Interviewer: The target is a Chlamydia sigma regulatory factor-histidine kinase, possibly one domain of it: MTFSEGEQVFPATLQDLYPMLDFVKRAGVHCNCTQKKLSKLELACEELLLNIITHAYKGLPSTGWIRILCTETPDALLVRITDHGPAFNPITASPDIMRLDLPIEQRRIGGLGIFLAKYSVDVFDYERVNDTNVVTLTLYTKPHNS

The starting antibody Fv, numbered sequentially along each chain, is: VH: QVQLQESGPGLVKPSETLSLTCTVSGFSDAIHLDHWVRQAPGKGLEWLGVIIDGEPWSYNTPFTSRLTISVDTSKNQFSLKLSSVTAADTAVYYCARKEAHRDFHWGQGTLVTVSS VL: EIVLTQSPDFQSVTPKEKVTITCRASQSIDFYLHWYQQKPDQSPKLLIKHGTYLASGIPSRFSGSGSGTDFTLTINSLEAEDAATYYCQQTYFGVQTFGQGTKLEIK

The predicted pose of the binder on its target:
């Protein structure tokens, strides 16, 4: 059951980065997410969106697009980010960031931006669907109630 | 509106442990990256370590055996300890915070001199 | 480990001239390069983030370009207050590094 849902398509440009982040922020405010959870979601989205803006459409003749779908459920906010660039799975592209269980003196982190995105949300999923990349970020909004 | 302030002894003897604390005021709920950076007199900036969202995360490689970073969230503080210091560790020490949306805030710095 | 090499180390410049400072990374850091200004006895101040994005409150005479390994900071029409040391910083890896610095002096 969905409490609310919002979708918007943006040009994949740096000029539109903050409008995209603002769209996500408004969805989080509507969900009554804590300020800390909102900041984590914004960091994750920022790193993913910068990655898409910089790399996904490089060398293509036209400006690409980014679709952002925000879905509120009783337990979570889901942010789905879609682009139509070449297949790119950020989860498999940065496997060394999965070493979060090591003591700090042993941690070696490549690709800090993607690591910060994964660290900041509760679930980070990727799929390739109909020639698009779809990343789904899930932020659990703790059930308060009752 | 976030402000950072370094504190600790300005003079440390060789072979002892340098200990500094960064106090954060102007409360922020945003996720953030906190750094320790130093600058020897007349030299460039040298990164020491990073804390991600209150957890010490990574140290600059030359310091991994001597450096300990700790966090006290109840006091809005994070600290640096550098053991076995020498004159080469004389520097201005800064703490800095990068918030979401890429705002960077630096403390004013504190000079630590390592001398007999 | 990523080494950032700036050029030049020092430059004496006349007001209103265009100044270009370069930063070269020893391996690709994508767009995770940032530029700082540090005036004597002050903390560093962020100028440019992610290679090209002007930080809040920074005058438009500052600009950045580049990605991958080669980055440039440009000051169009230098002002006297721009006399400072400039540093690049990479944040692509968890171990972060700064360039050695470029000192600009007036005249």
């Amino acid at each position: 059951m969905t409490f609310s849902e919002g979708e918007q398509v943006f040009p994949a440009t740096l000029q539109d980065l903050y409008p995209m982040l603002d769209f996500v922020k408004r969805a989080g405010v509507h969900c009554n997410c804590t300020q800390k959870k909102l900041s984590k979601l914004e960091l994750a989205c920022e790193e993913l969106l910068l990655n898409i803006i910089t790399h996904a459409y490089k060398g293509l003749p036209s400006t690409g697009w980014i679709r952002i779908l925000c879905t509120e459920t009783p337990d979570a906010l889901l942010v789905r980010i879609t682009d139509h660039g070449p297949a790119f799975n950020p989860i498999t592209a940065s496997p060394d960031i999965m070493r979060l269980d090591l003591p700090i003196e042993q941690r070696r982190i490549g690709g800090l931006g993607i690591f910060l995105a994964k660290y900041s949300v509760d679930v980070f999923d990727y799929e390739r669907v109909n020639d698009t990349n779809v990343v789904t970020l899930t932020l659990y909004t703790k059930p308060h109630n009752s | 509106q976030v402000q950072l302030q370094e504190s600790g002894p300005g003079l440390v003897k060789p072979s002892e442990t340098l200990s500094l604390t960064c106090t954060v005021s102007g409360f922020s709920d945003a996720i953030h990256l906190d750094h320790w950076v130093r600058q020897a007199p007349g030299k460039g900036l040298e990164w020491l370590g990073v804390i991600i969202d209150g957890e010490p995360w990574s140290y600059n490689t030359p310091f991994t055996s001597r450096l300990t970073i700790s966090v006290d969230t109840s006091k809005n503080q994070f600290s640096l300890k550098l053991s076995s210091v020498t004159a080469a560790d004389t520097a201005v020490y800064y703490c800095a915070r990068k918030e979401a949306h890429r705002d960077f805030h630096w403390g004013q710095g504190t000079l630590v001199t390592v001398s007999s | 480990e990523i080494v950032l090499t700036q050029s030049p180390d020092f430059q004496s410049v006349t007001p209103k001239e265009k100044v270009t400072i370069t930063c070269r990374a020893s391996q690709s850091i994508d767009f995770y390069l940032h530029w700082y200004q540090q005036k004597p006895d002050q903390s560093p101040k962020l100028l440019i983030k992610h290679g090209t994005y002007l930080a809040s409150g920074i005058p438009s005479r500052f600009s950045g370009s580049g990605s991958g390994t080669d980055f440039t900071l440009t000051i169009n029409s230098l002002e006297a207050e721009d006399a400072a040391t400039y540093y690049c910083q990479q944040t692509y890896f968890g171990v972060q590094t700064f360039g050695q610095g470029t000192k600009l002096e007036i005249k």

Where does it sit?

Designer: All structures and binding outcomes here are computed, not measured. The heavy-chain loops meet target helices around Lys40, Leu43 and Phe115 to Tyr119. The light-chain loops cover target Leu14, Tyr18, Glu47, Leu50 and the loop around Ile109. Residues given without a chain are the target's.

Interviewer: What does heavy-chain Trp57Thr/light-chain Gly94Tyr do?

Designer: The tryptophan rests against Leu100, Ile109 and Phe115, and the glycine shares a backbone hydrogen bond with Ile109. Predicted affinity decreases, and no reliable pose emerges. Tyrosine may crowd the target loop, though neither swap is isolated.

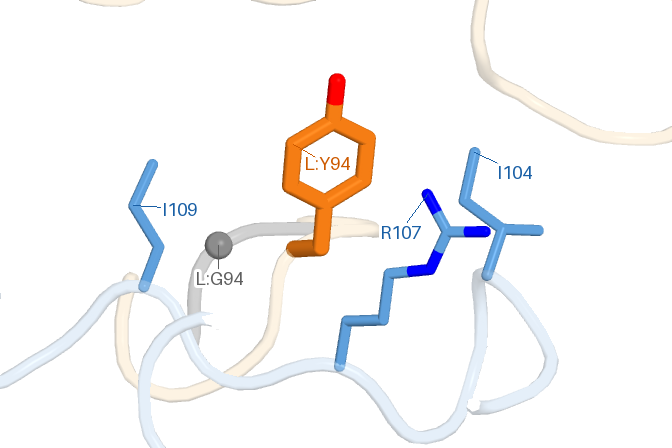
Light-chain Gly94Tyr, old residue gray and new orange, with target Ile104, Arg107 and Ile109 in blue. Each close-up shows one of several predicted models, with close polar atoms joined by dashes; the text goes by what most predictions agree on, which may be fewer bonds.

Interviewer: And heavy-chain Arg102Lys/light-chain His50Val?

Designer: The arginine grazes Tyr18 and Glu46, while the histidine lies against Leu50. Predicted affinity is about level, so the start remains the reference. Lysine finds no steady partner and valine keeps the Leu50 contact, which may explain the tolerance.

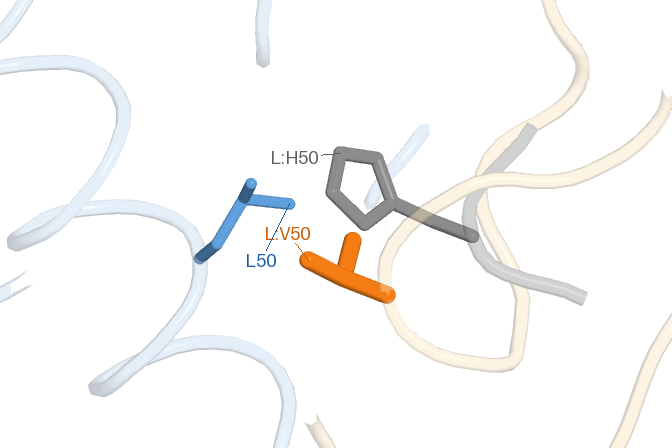
Light-chain His50Val beside target Leu50.

Interviewer: What about heavy-chain Asp53Tyr?

Designer: This CDR-H2 aspartate lightly touches Lys36, Lys40 and Tyr119. The swap brings a predicted loss, with no dependable pose. A short acidic side chain probably suits these lysines better than a bulky ring.

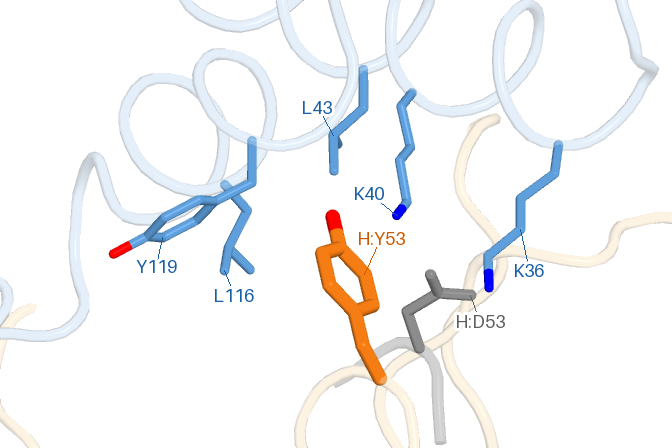
Heavy-chain Asp53Tyr near target Lys36, Lys40 and Tyr119.

Interviewer: How does heavy-chain Ile31Gln/light-chain Gly94Arg fare?

Designer: The CDR-H1 isoleucine nestles against Lys40 and Leu43, and the glycine bonds to Ile109's backbone. Predicted affinity decreases, and the pose is uncertain. Lost hydrophobic packing or crowding at the loop could be responsible.

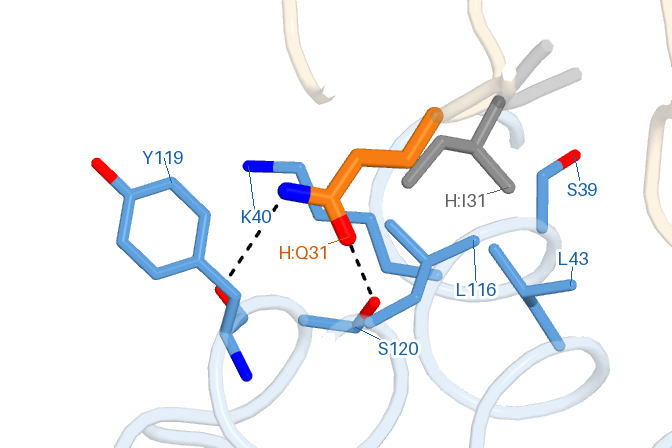
Heavy-chain Ile31Gln near target Lys40 and Leu43.

Interviewer: And heavy-chain Ile31Glu/Asp53Glu with light-chain Phe31Leu?

Designer: The isoleucine and aspartate both border Lys40, while the CDR-L1 phenylalanine covers Leu50, Asn51 and Thr54. This is a predicted loss, without a trustworthy pose. Despite the nearby lysines, a charge beside Leu43 may be costly, but the swaps cannot be separated.

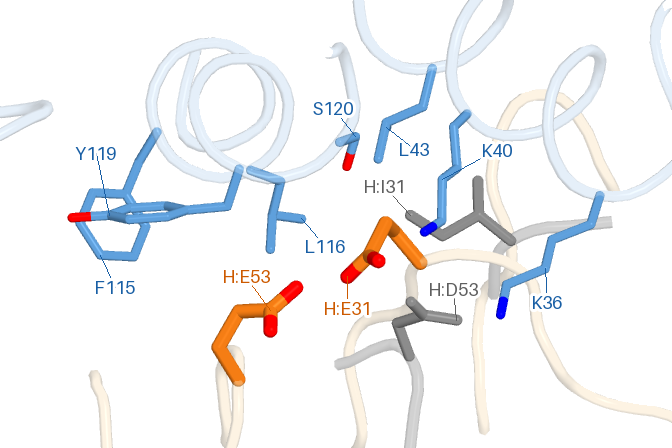
Heavy-chain Ile31Glu/Asp53Glu near target Lys36, Lys40, Leu43 and Tyr119.

Interviewer: What happens with heavy-chain Pro56Ile?

Designer: The proline's backbone, in CDR-H2, hydrogen-bonds to Arg107. Predicted affinity increases, and this candidate becomes the reference. Isoleucine settles against Phe115 and Tyr119, plausibly burying their aromatic surfaces. Heavy-chain Glu55 and light-chain Lys49 also gain hydrogen bonds to Tyr119 and Tyr18 respectively, and heavy-chain Ala100 reaches Leu43.

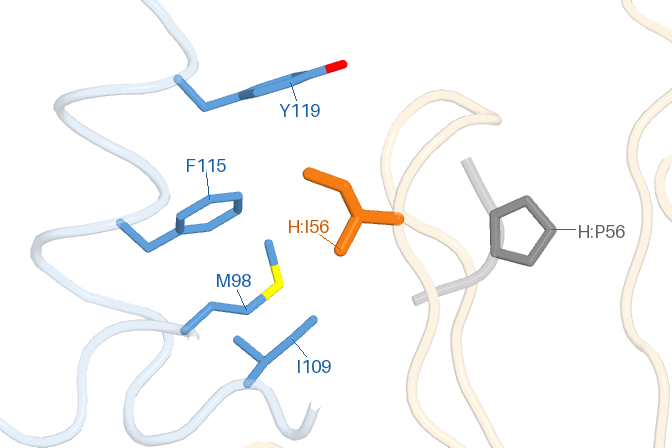
Heavy-chain Pro56Ile, with the old binder overlaid on the new pose, near target Met98, Phe115 and Tyr119.

Interviewer: From there, what of heavy-chain Trp57Thr/light-chain Asp30Gly?

Designer: The tryptophan now leans on Ile104, and the CDR-L1 aspartate hydrogen-bonds to His55. A predicted gain makes this the reference. Threonine has no stable contact and glycine only skims Thr54, so the benefit may be indirect. Light-chain Phe31 reaches Leu14, light-chain His50 bonds to Glu46 and light-chain Phe93 meets Ile109, although a backbone bond to Gly111 disappears.

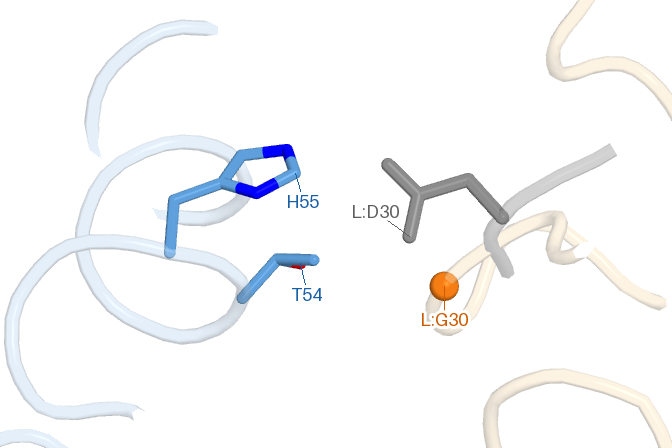
Light-chain Asp30Gly beside target Thr54 and His55.

Interviewer: How about heavy-chain Leu33Asn/Ile52Thr with light-chain Phe93Asn?

Designer: The leucine brushes Leu116, the isoleucine presses against it, and the phenylalanine covers Ile109 and Gly110. Predicted affinity decreases sharply, leaving no reliable pose. Making three hydrophobic side chains polar together may leave Leu116 and its surroundings poorly covered.

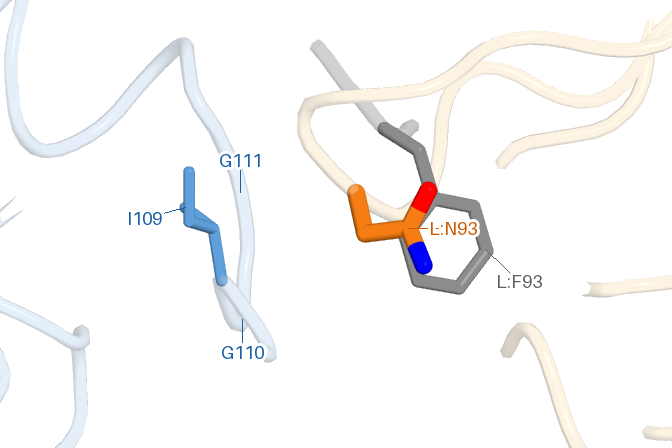
Light-chain Phe93Asn near target Ile109, Gly110 and Gly111.

Interviewer: And heavy-chain Ala30Gly with light-chain Tyr32Lys/Phe93Asp?

Designer: The alanine grazes Ser39, the tyrosine hydrogen-bonds to Glu47 and touches Leu50, and the phenylalanine lies over Ile109 and Gly110. Predicted affinity increases, and all three swaps enter the reference. Lysine forms a salt bridge with Glu47. Aspartate keeps both loop contacts and adds a hydrogen bond to Gly110's backbone, while glycine just reaches Lys36. The new polar pairings likely help, though no swap can be credited alone.

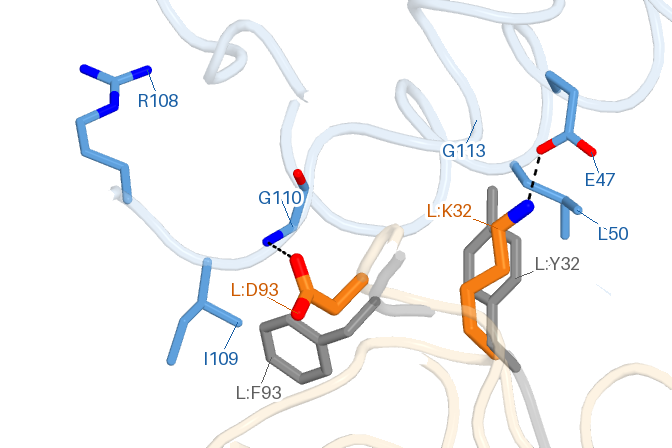
Light-chain Tyr32Lys/Phe93Asp with target Glu47, Leu50, Ile109 and Gly110.

Interviewer: What does heavy-chain Ser28Glu/Ile31Leu do?

Designer: The serine has no steady partner, and the isoleucine now contacts Lys40, Leu43, Tyr119 and Ser120. Predicted affinity hardly moves, so the reference stands. Glutamate hydrogen-bonds to Gln35. Leucine keeps most of the packing and bonds to Ser39 through its backbone, suggesting that a similar hydrophobic side chain fits.

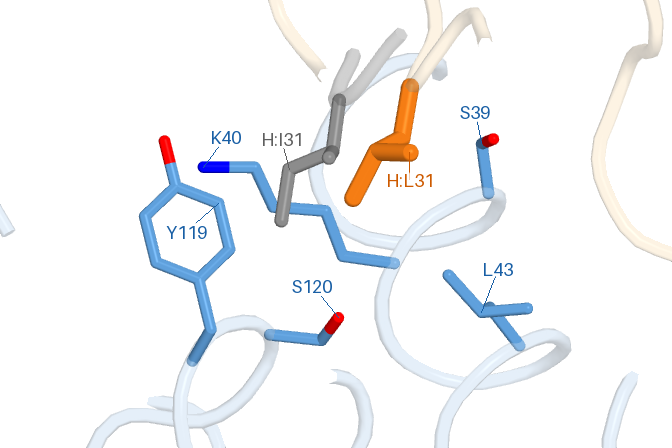
Heavy-chain Ile31Leu among target Ser39, Lys40, Leu43 and Tyr119.

Interviewer: And heavy-chain Ile31Leu with light-chain Gly51Val/Tyr53His?

Designer: The isoleucine sits as before, and the glycine has no lasting contact. The CDR-L2 tyrosine lies against Leu14 and Tyr18 and bonds to the backbones of Leu14 and Gln15. Predicted affinity is essentially unchanged, and nothing carries forward. Leucine again fits, valine skims Leu14, and histidine retains only Tyr18. New contacts, including a bond from light-chain His50 to Tyr18, may compensate.

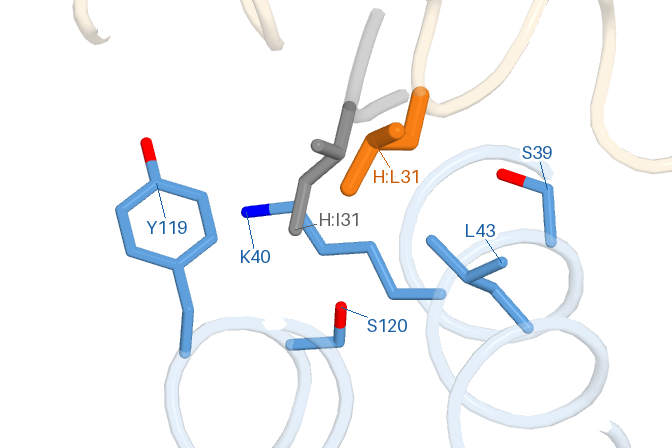
Heavy-chain Ile31Leu with target Ser39, Leu43, Tyr119 and Ser120.

Interviewer: What about heavy-chain Leu33Phe/His101Ala with light-chain Tyr53His?

Designer: The leucine brushes Leu116, the CDR-H3 histidine hydrogen-bonds to Glu42, and the tyrosine holds Leu14, Gln15 and Tyr18. There is no clear predicted gain or loss, so the reference stays. Phenylalanine meets Leu43 and Leu116, alanine touches Glu42 and Glu46, and the new histidine keeps Tyr18. The pose shifts, and heavy-chain Arg102 forms a salt bridge with Asp22 while some Met98 and Ile109 contacts vanish, perhaps an even trade.

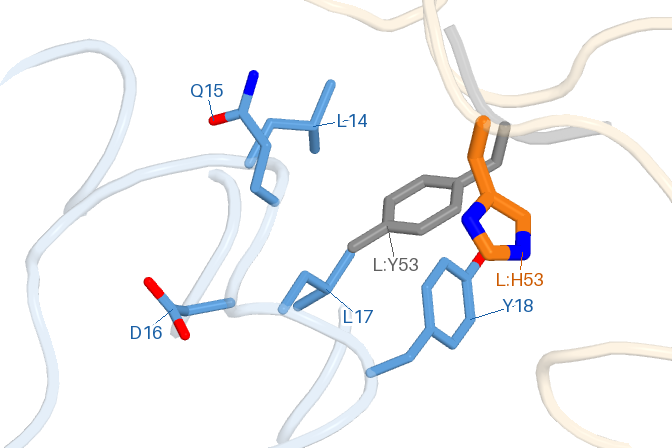
Light-chain Tyr53His beside target Leu14, Gln15 and Tyr18.

Interviewer: How does heavy-chain Asp53Met fare?

Designer: The aspartate now rests against Tyr119 and hydrogen-bonds to it. Predicted affinity decreases. Methionine keeps the packing without the bond, and heavy-chain Ile31 loses Tyr119 and Ser120. As with tyrosine here, a larger, uncharged side chain seems a poor substitute.

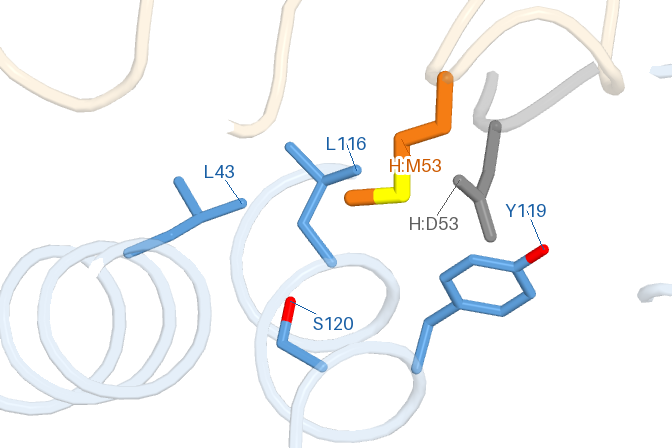
Heavy-chain Asp53Met near target Tyr119 and Ser120.

Interviewer: And heavy-chain Ile52Val with light-chain Phe31Met/Asp93Gln?

Designer: The isoleucine touches Leu116, the phenylalanine spans Leu14, Leu50 and Ile53, and the aspartate holds Ile109 and Gly110. The result is a predicted loss. Valine retains Leu116, but methionine contacts Ile53 and Thr54 without either leucine, and glutamine loses the Gly110 bond. Either light-chain swap could explain it.

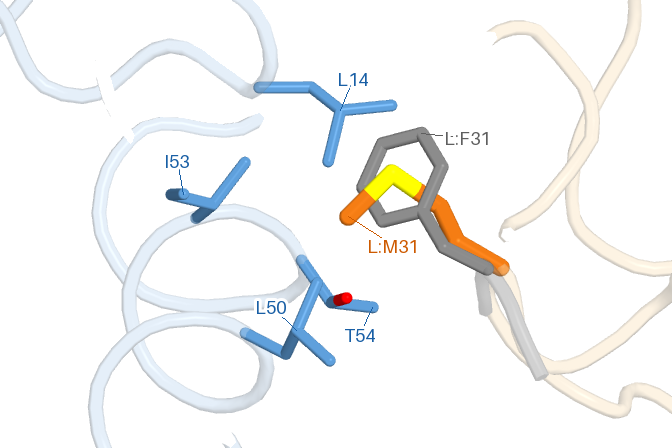
Light-chain Phe31Met among target Leu14, Leu50, Ile53 and Thr54.

Interviewer: Which candidate is best overall?

Designer: The one carrying heavy-chain Ala30Gly/Pro56Ile/Trp57Thr and light-chain Asp30Gly/Tyr32Lys/Phe93Asp. It shows a large predicted gain over the start, with moderate confidence in the modelled interface: VH: QVQLQESGPGLVKPSETLSLTCTVSGFSDGIHLDHWVRQAPGKGLEWLGVIIDGEITSYNTPFTSRLTISVDTSKNQFSLKLSSVTAADTAVYYCARKEAHRDFHWGQGTLVTVSS VL: EIVLTQSPDFQSVTPKEKVTITCRASQSIGFKLHWYQQKPDQSPKLLIKHGTYLASGIPSRFSGSGSGTDFTLTINSLEAEDAATYYCQQTYDGVQTFGQGTKLEIK

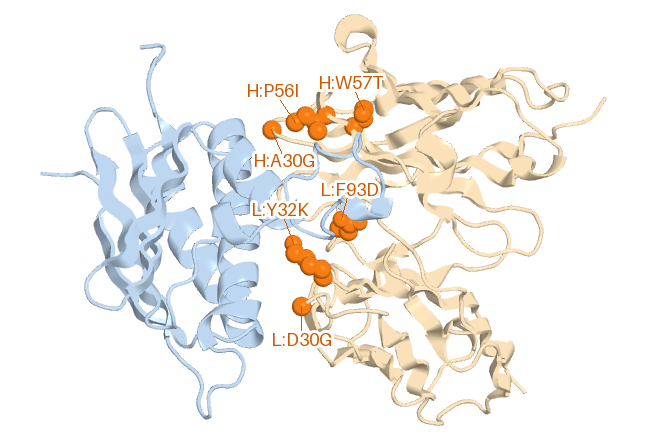
The whole final complex, target pale blue and binder pale orange, with side chains that differ from the start as orange spheres.

Interviewer: What does this target want from a binder?

Designer: The predictions favor aliphatic side chains at heavy-chain 31, against Lys40 and Leu43, at heavy-chain 52, against Leu116, and at heavy-chain 56, against Phe115 and Tyr119. Only that last position has a gain traced to a single swap. They also favor aspartate at heavy-chain 53, bonded to Tyr119.

On evidence from combined swaps, they favor phenylalanine at light-chain 31 over the Leu14 and Leu50 patch, lysine at light-chain 32 facing Glu47, and aspartate at light-chain 93 beside Gly110's backbone. They disfavor large uncharged residues at heavy-chain 53 and, less certainly, polar residues at heavy-chain 31, 33 and 52 or bulk in place of light-chain Gly94.